Q: What chemical problem does this site on the Type II traffic warden ATPase from Anaerococcus pose?

A: It offers strands whose backbones need hydrogen-bond partners and nonpolar side chains that need covering, with charged residues nearby. A binder must accommodate all three. Nothing here is measured in a lab: every structure and effect comes from computational prediction.

Q: The target is: MALRSILRQDPDIILIGEIRDYETAQIAIRAAITGHLVLTTLHTNNALSSIIRLKDLGVENYLLSSAINAVASQRLVRKLCDCKTPDKMTDLEYNLARKYMDIDRDKEIYRPNGCPKCNDGYKGREACEEVFILTDEFRDMVRNNQIDLVSVSNFAKENNFIPMVANGLQKVFNGTTSFEELINVMYDQI

The starting 64-residue minibinder is: MYIKEFEYKGKKVVFINEEENEVLMKYLLMMGDFAKRELKKEGVTDYDRFDYVFILNDDYKYFQ

A model of the two together, with the target as the first chain:
């Protein structure tokens, strides 16, 4: 690739469609390090896995720690229609929720019902999201080759990172979506 | 190799991909706008040269 030719155009933003291999990862990283705003994508399950994925693609720790400022992920959940009905959590739902937050066992939730105005109790969609910001502390972990799954997960917990499932649970408890929909969309996260 | 140069909200943009993909290009711009808004909520000063990586899910095709 002619990275030098691209940079000669002095773009404000460089969009790199998808990183699938070492070569493309290097292009994205090198563009980022030269001071450009780089937006790109990876095929991973969540934001934290993306750092490990880039290392597995062969990106050196120094480059990883320097080039990336944030990793974000989104998934869509269907929104409950106004015809939703109140209900209580099952034991399974409660046990899931308490992995991510303090929640009263009796907290009211909503179930899809169905009416002429919706599709089987749902109308519209809303994003569940997570954003992981690379702090200097995390960058030091990367530089010291401390980016195994356990180390990254522990860091995220200690630094109040809100994963997509937790963001989605907030939408369940505020009546925007259902547990059924959240579990269906987030099955690989749970 | 596909390269497209264009303007977005007054910014010079270069899109680089294996092939033409207007959906992916628009998704990246949307996610960039999203990320800037979330960083702003956290009190992070926006610099024009922040670097972001977004997780591509199969459902990017259905964001519309």
């Amino acid at each position: 690739m002619a990275l030098r030719s691209i940079l000669r155009q002095d773009p404000d933003i460089i969009l790199i469609g998808e990183i699938r291999d070492y070569e493309t990862a290097q292009i994205a990283i090198r563009a980022a390090i030269t001071g450009h705003l780089v937006l790109t994508t990876l095929h991973t399950n969540n934001a934290l896995s993306s750092i490990i994925r880039l290392k597995d693609l062969g990106v050196e720790n120094y480059l990883l720690s320097s080039a990336i400022n944030a990793v974000a992920s989104q998934r869509l959940v269907r929104k409950l229609c106004d015809c939703k009905t109140p209900d209580k959590m099952t034991d399974l739902e409660y046990n899931l929720a308490r992995k991510y937050m303090d929640i009263d066992r009796d907290k009211e939730i909503y179930r899809p019902n169905g009416c002429p105005k919706c599709n089987d109790g749902y109308k519209g969609r809303e994003a569940c999201e997570e954003v992981f910001i690379l702090t200097d502390e995390f960058r030091d972990m990367v530089r010291n080759n401390q980016i195994d799954l356990v180390s990254v997960s522990n860091f995220a917990k200690e630094n109040n990172f809100i994963p997509m499932v937790a963001n989605g649970l907030q939408k369940v408890f505020n009546g925007t979506t259902s547990f059924e929909e959240l579990i269906n969309v987030m099955y690989d996260q749970i | 190799m596909y390269i497209k140069e264009f303007e977005y909200k007054g910014k010079k943009v270069v899109f680089i991909n294996e092939e033409e993909n207007e959906v992916l290009m628009k998704y990246l711009l949307m996610m960039g706008d999203f990320a800037k808004r979330e960083l702003k909520k956290e009190g992070v000063t926006d610099y024009d040269r922040f670097d972001y990586v977004f997780i591509l899910n199969d459902d990017y095709k259905y964001f519309q």

How do they meet?

A: The binder's second strand pairs with target Asp12 to Gly17. Its third runs between the target strands carrying Val38 and Ala72, and its first helix covers adjoining nonpolar surface. Each round is compared with the parent, the best design so far.

Q: What is the expected effect of D51N on binding?

A: Essentially none is expected. Binder Asp51, in the third strand, touches target Ala32 and hydrogen-bonds to the backbone of Val38, Asn69 and Ala70. Asn only grazes this region, so those contacts appear dispensable. The parent stays.

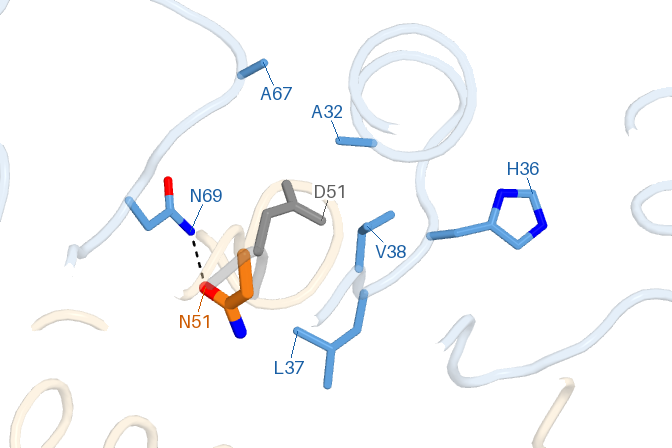
D51N near target Ala32, Val38 and Asn69, with the old side chain gray, the new one orange and target residues blue. Throughout, dashed lines are the polar contacts of just the one model drawn; some don't hold up in repeat predictions, and the text doesn't count them.

Q: How does L29H affect the bound state?

A: It is predicted to be greatly destabilised. Both residues touch target Leu15 from the first helix, but polar His probably suits that greasy neighbour poorly. Binder residues 55 to 57 also lose contacts. Leu stays.

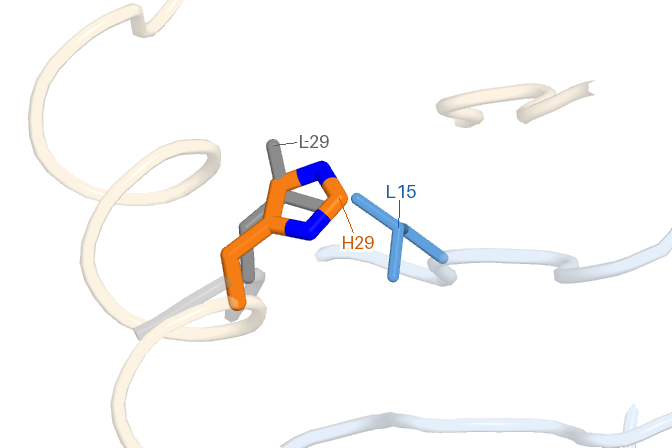
L29H beside target Leu15.

Q: Is the M25P, I55P, F63Y variant going to bind worse?

A: No, about equally, by prediction. Helix position 25 barely reaches target Leu15 either way. Pro55, lacking an amide hydrogen, loses the strand bond to target Ala72, along with the Val71 contact, while Tyr63 adds a hydrogen bond to Gln74. None is kept.

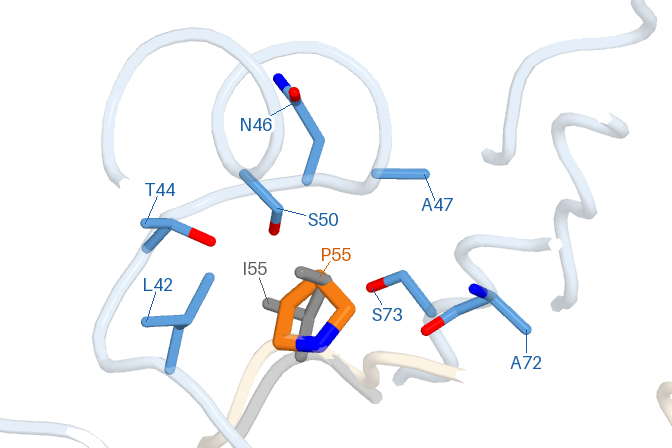
I55P among target Asn46, Ala47, Ala72 and Ser73.

Q: What should K12A, E18K and L24G do?

A: They are expected to diminish binding. Ala12 keeps its strand bonds but loses target Pro11, and Gly24 leaves target Gly17. In the loop, Lys18 turns a salt bridge with target Arg20 into like-charge proximity. Any of these could contribute, and all are dropped.

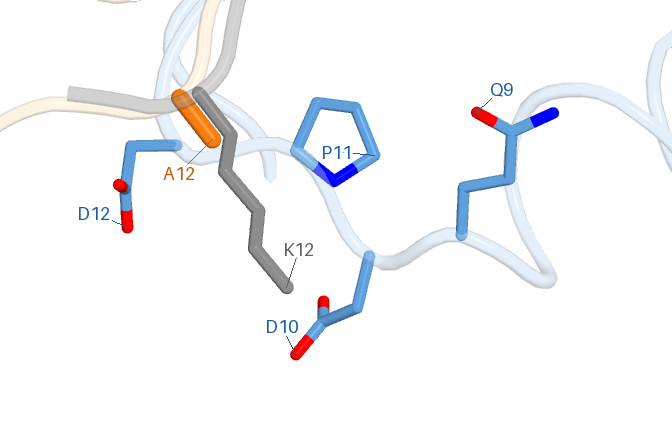
K12A near target Gln9 to Asp12.

Q: How do K12N, N17Y and L39I affect the bound state?

A: The model has it destabilised. Asn12 trades target Pro11 for a hydrogen bond to Gln9, Tyr17 loses a marginal contact, and helix residue Ile39 adds target Ala70. Binder Phe63 also leaves Gln74 and Leu76. The cause is unresolved, and the parent stays.

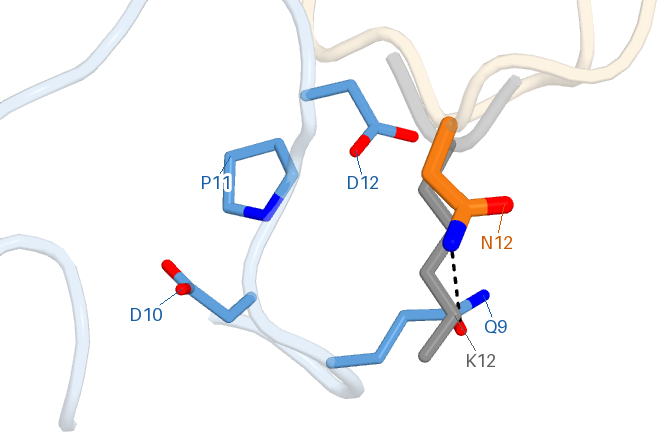
K12N near target Gln9 to Asp12.

Q: Will V53L, F54M and L56T bind worse?

A: No, about equally in the prediction. These third-strand and loop residues lose their backbone bonds to target Thr40, Leu42, Ala70 and Ala72. Leu53 finds target Thr40 and Leu54, and binder Tyr27 bonds to Gln74, perhaps compensating. None carries forward.

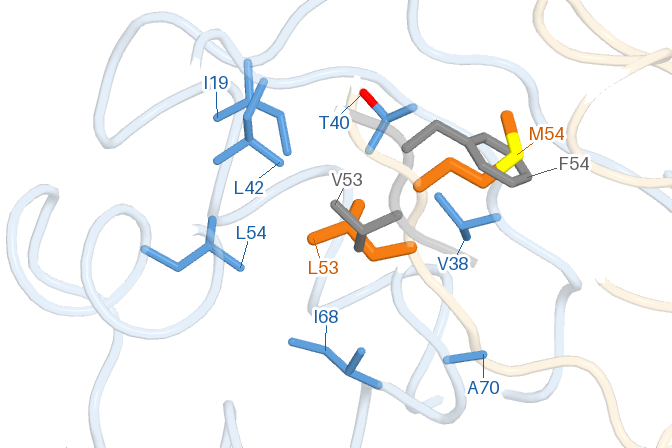
V53L and F54M near target Thr40, Leu42, Leu54 and Ile68.

Q: What is expected from D51L, Y52A and I55V?

A: They are expected to enhance binding. Leu51 replaces a charge with hydrocarbon against target Val38, Ala67 and Ile68. Ala52 gives up Tyr's packing on Leu37, Leu39 and Ala70, and Val55 loses Ala47 and Val71, but both keep their strand bonds. Binder Phe50 now engages Leu37 and Val38. The credit cannot be divided, and all three enter the new parent.

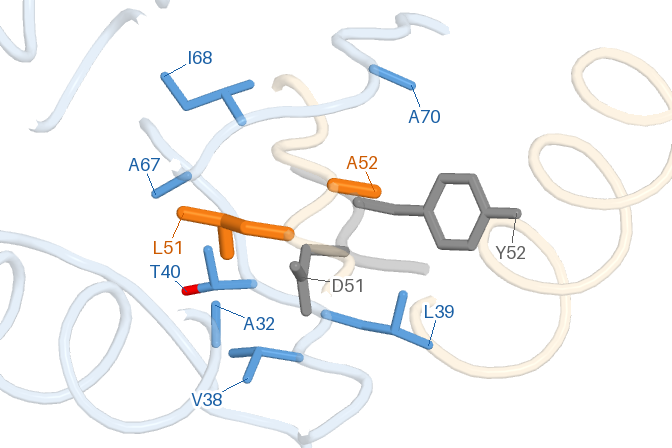
D51L and Y52A near target Val38, Leu39, Ala67 and Ile68.

Q: How does L51F affect the bound state?

A: It is predicted to be stabilised. The ring keeps Leu's partners and also reaches target Ala28, Ile29, Ala32 and Thr40, while the backbone pairs with Asn69 and Ala70. It probably fills this largely nonpolar pocket more completely. Phe51 joins the parent.

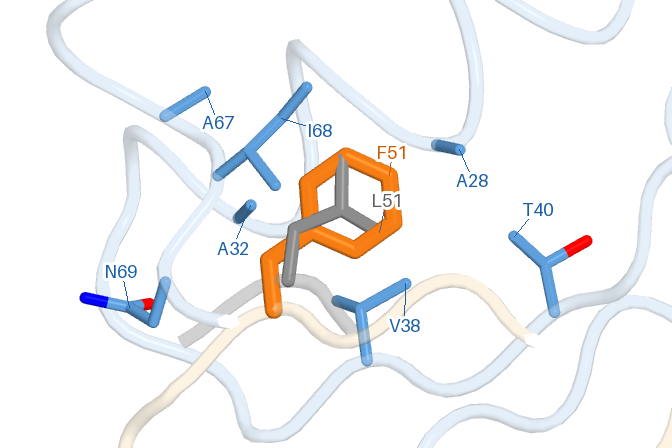
L51F among target Ala28, Ala32, Val38 and Ile68.

Q: Will V14T, K36I and F50G bind worse?

A: No, the prediction is about equal. Thr14 preserves Val's strand contacts. Gly50 loses the ring's packing on target Leu37, Leu39 and Asn69 but adds a backbone bond to His36, while helix residue Ile36 settles onto Leu37, possibly offsetting the loss. The parent stays.

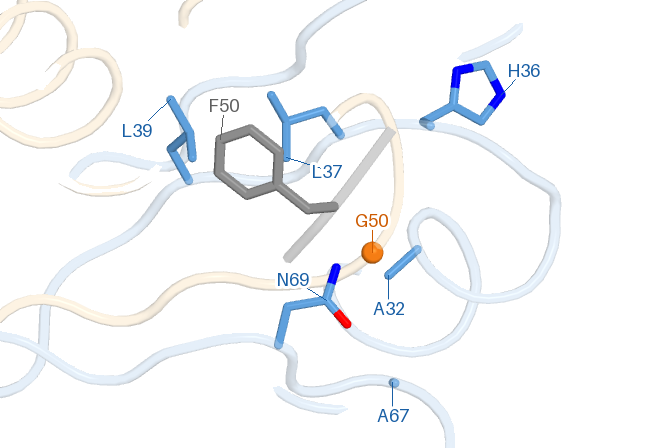
F50G near target His36, Leu37, Leu39 and Asn69.

Q: What is the expected effect of K11D?

A: Diminished binding is expected. Both second-strand residues touch target Asp12 and Ile13, but Asp puts a negative charge beside Asp12, so repulsion is the likely cost. Lys stays.

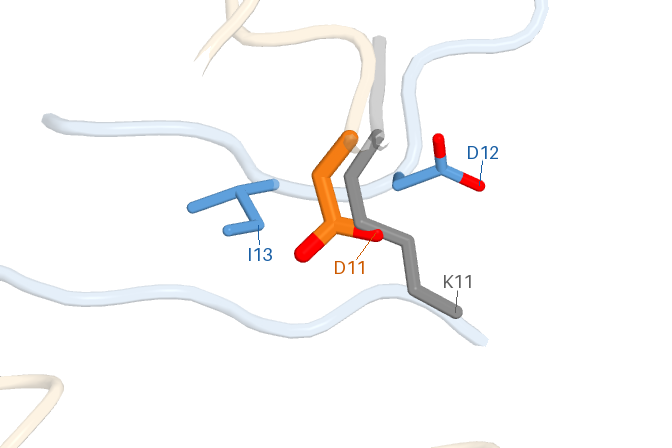
K11D beside target Asp12 and Ile13.

Q: What do M25L, L28Y and F51Y do to the bound state?

A: They greatly destabilise it in the model. Position 25 remains peripheral. Helix residue Tyr28 adds hydrogen bonds to target Ile16 and Thr41, yet binder Leu24 and Leu29 lose their contacts. Tyr51 brings a hydroxyl to the nonpolar pocket and loses target Ile29. Either tyrosine may fit poorly, and all three are dropped.

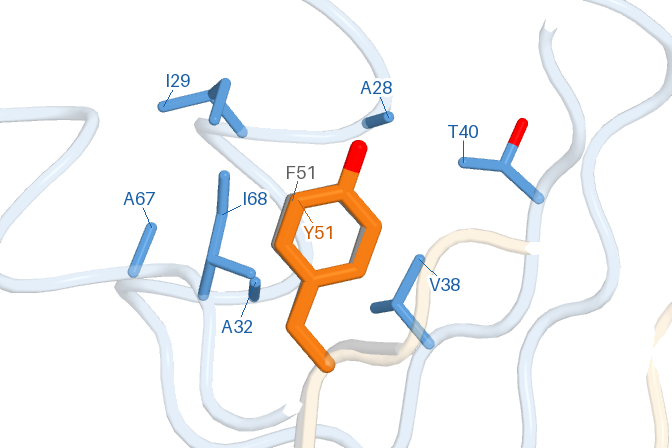
F51Y among target Ala28, Ile29, Val38 and Ile68.

Q: Will K12R, I16L and F34V bind worse?

A: No, about equally, as computed. Arg12 keeps Lys's bonds and adds one to the backbone of target Asp10. Leu16 still touches Ile6, while the smaller helix residue Val34 loses Val131. None is kept.

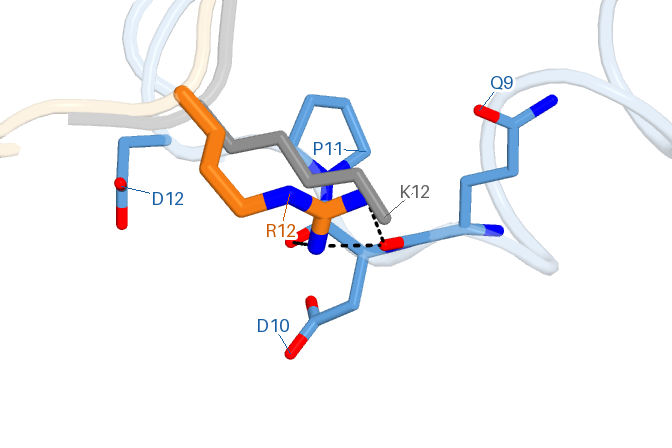
K12R near target Gln9 to Asp12.

Q: What should R49K do?

A: No appreciable effect is expected. Both positive loop residues rest against target Gly35, so little changes chemically. Arg stays.

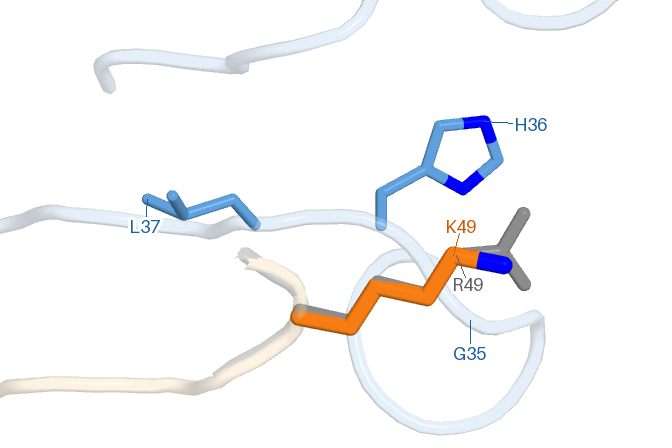
R49K near target Gly35, His36 and Leu37.

Q: How does F63Y alone affect the bound state?

A: It is predicted to be essentially unaltered. This second-helix ring keeps target Leu76 and exchanges packing on Gln74 for a hydrogen bond, apparently an even trade. Phe stays.

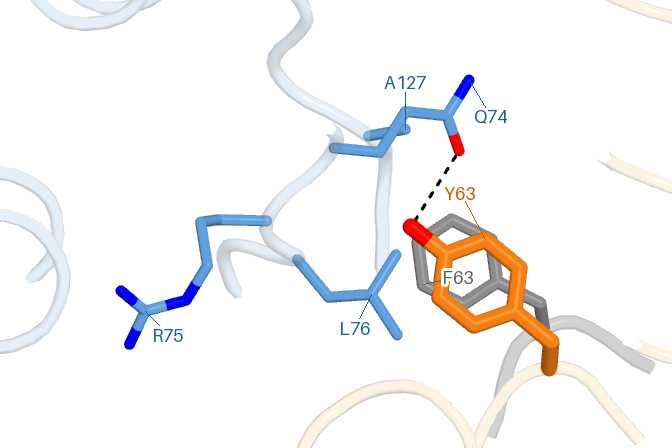
F63Y beside target Gln74 and Leu76.

Q: Will K11Y, L24M and A52S bind worse?

A: Yes, worse by prediction. Tyr11 still touches target Asp12 and Ile13, Met24 still touches Gly17, and Ser52 keeps its strand bonds. The contacts do not explain the decline, though losing the positive charge near Asp12 might matter. The parent stays.

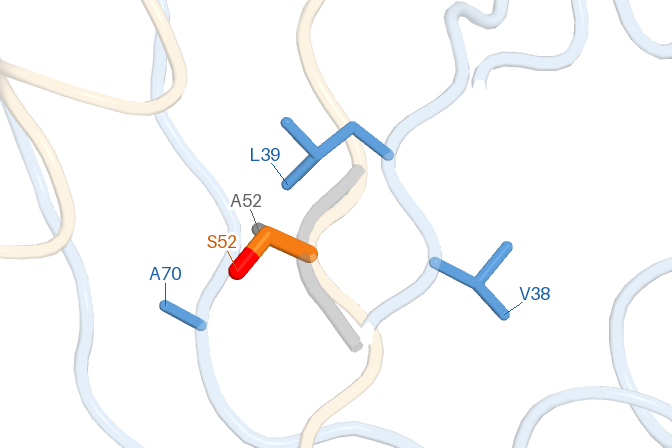
A52S near target Val38, Leu39 and Ala70.

Q: What is expected from L29K, V55L and L56F?

A: They are expected to diminish binding greatly. Charged Lys29 barely reaches target Leu15. Leu55 and Phe56 lose their close packing and their backbone bonds to Ala72 and Leu42, perhaps because larger side chains fit poorly at the strand's end. All are dropped.

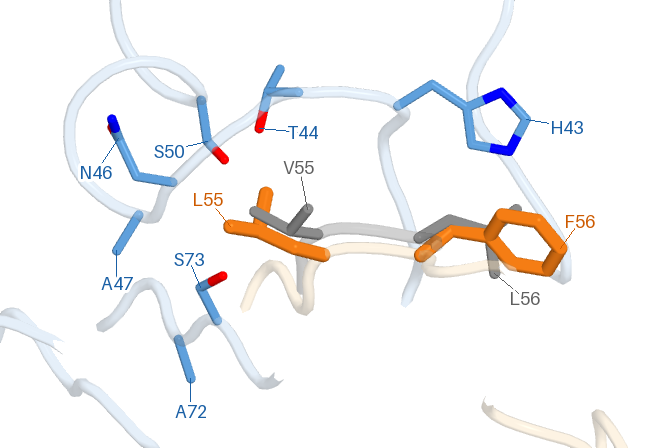
V55L and L56F near target His43, Asn46, Ala72 and Ser73.

Q: How does T45K affect the bound state?

A: The model leaves it about unaltered. Neither loop residue makes lasting contact with the target, which probably explains the indifference. Thr stays.

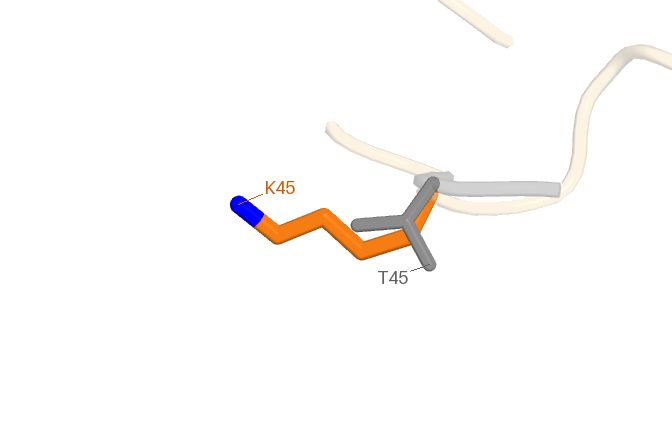
T45K, with no target residue close enough to draw.

Q: Which design comes out best?

A: The parent formed by L51F, which differs from the start by D51F, Y52A and I55V. Its interface is confidently predicted, and it is expected to bind better than the start.

Its sequence is: MYIKEFEYKGKKVVFINEEENEVLMKYLLMMGDFAKRELKKEGVTDYDRFFAVFVLNDDYKYFQ

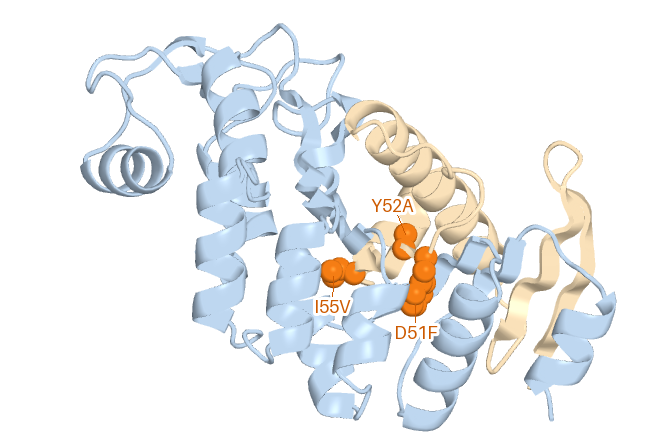
The final complex, with the target pale blue, the binder pale orange and side chains that differ from the start as orange spheres.

Q: What does this target want from a binder?

A: The predictions favor two paired strands, around binder positions 12 to 16 and 50 to 56, backed by a nonpolar helix face. The clearest preference is Phe51 in the pocket lined by target Ala28, Ile29, Val38 and Ile68. Small Ala52 and Val55 accompany it well. Leu29 suits target Leu15, and Lys11 suits the neighbourhood of Asp12. Leu28 and the Glu18 salt bridge to target Arg20 look worth keeping, though neither is changed alone. Positions 45, 49 and 63 tolerate the changes tried.

The predictions argue against polar residues at 29 and negative charge at 11. Less certainly, since these come in combinations, they disfavor tyrosines at 28 and 51, short side chains at 12, and extra bulk at 55 and 56.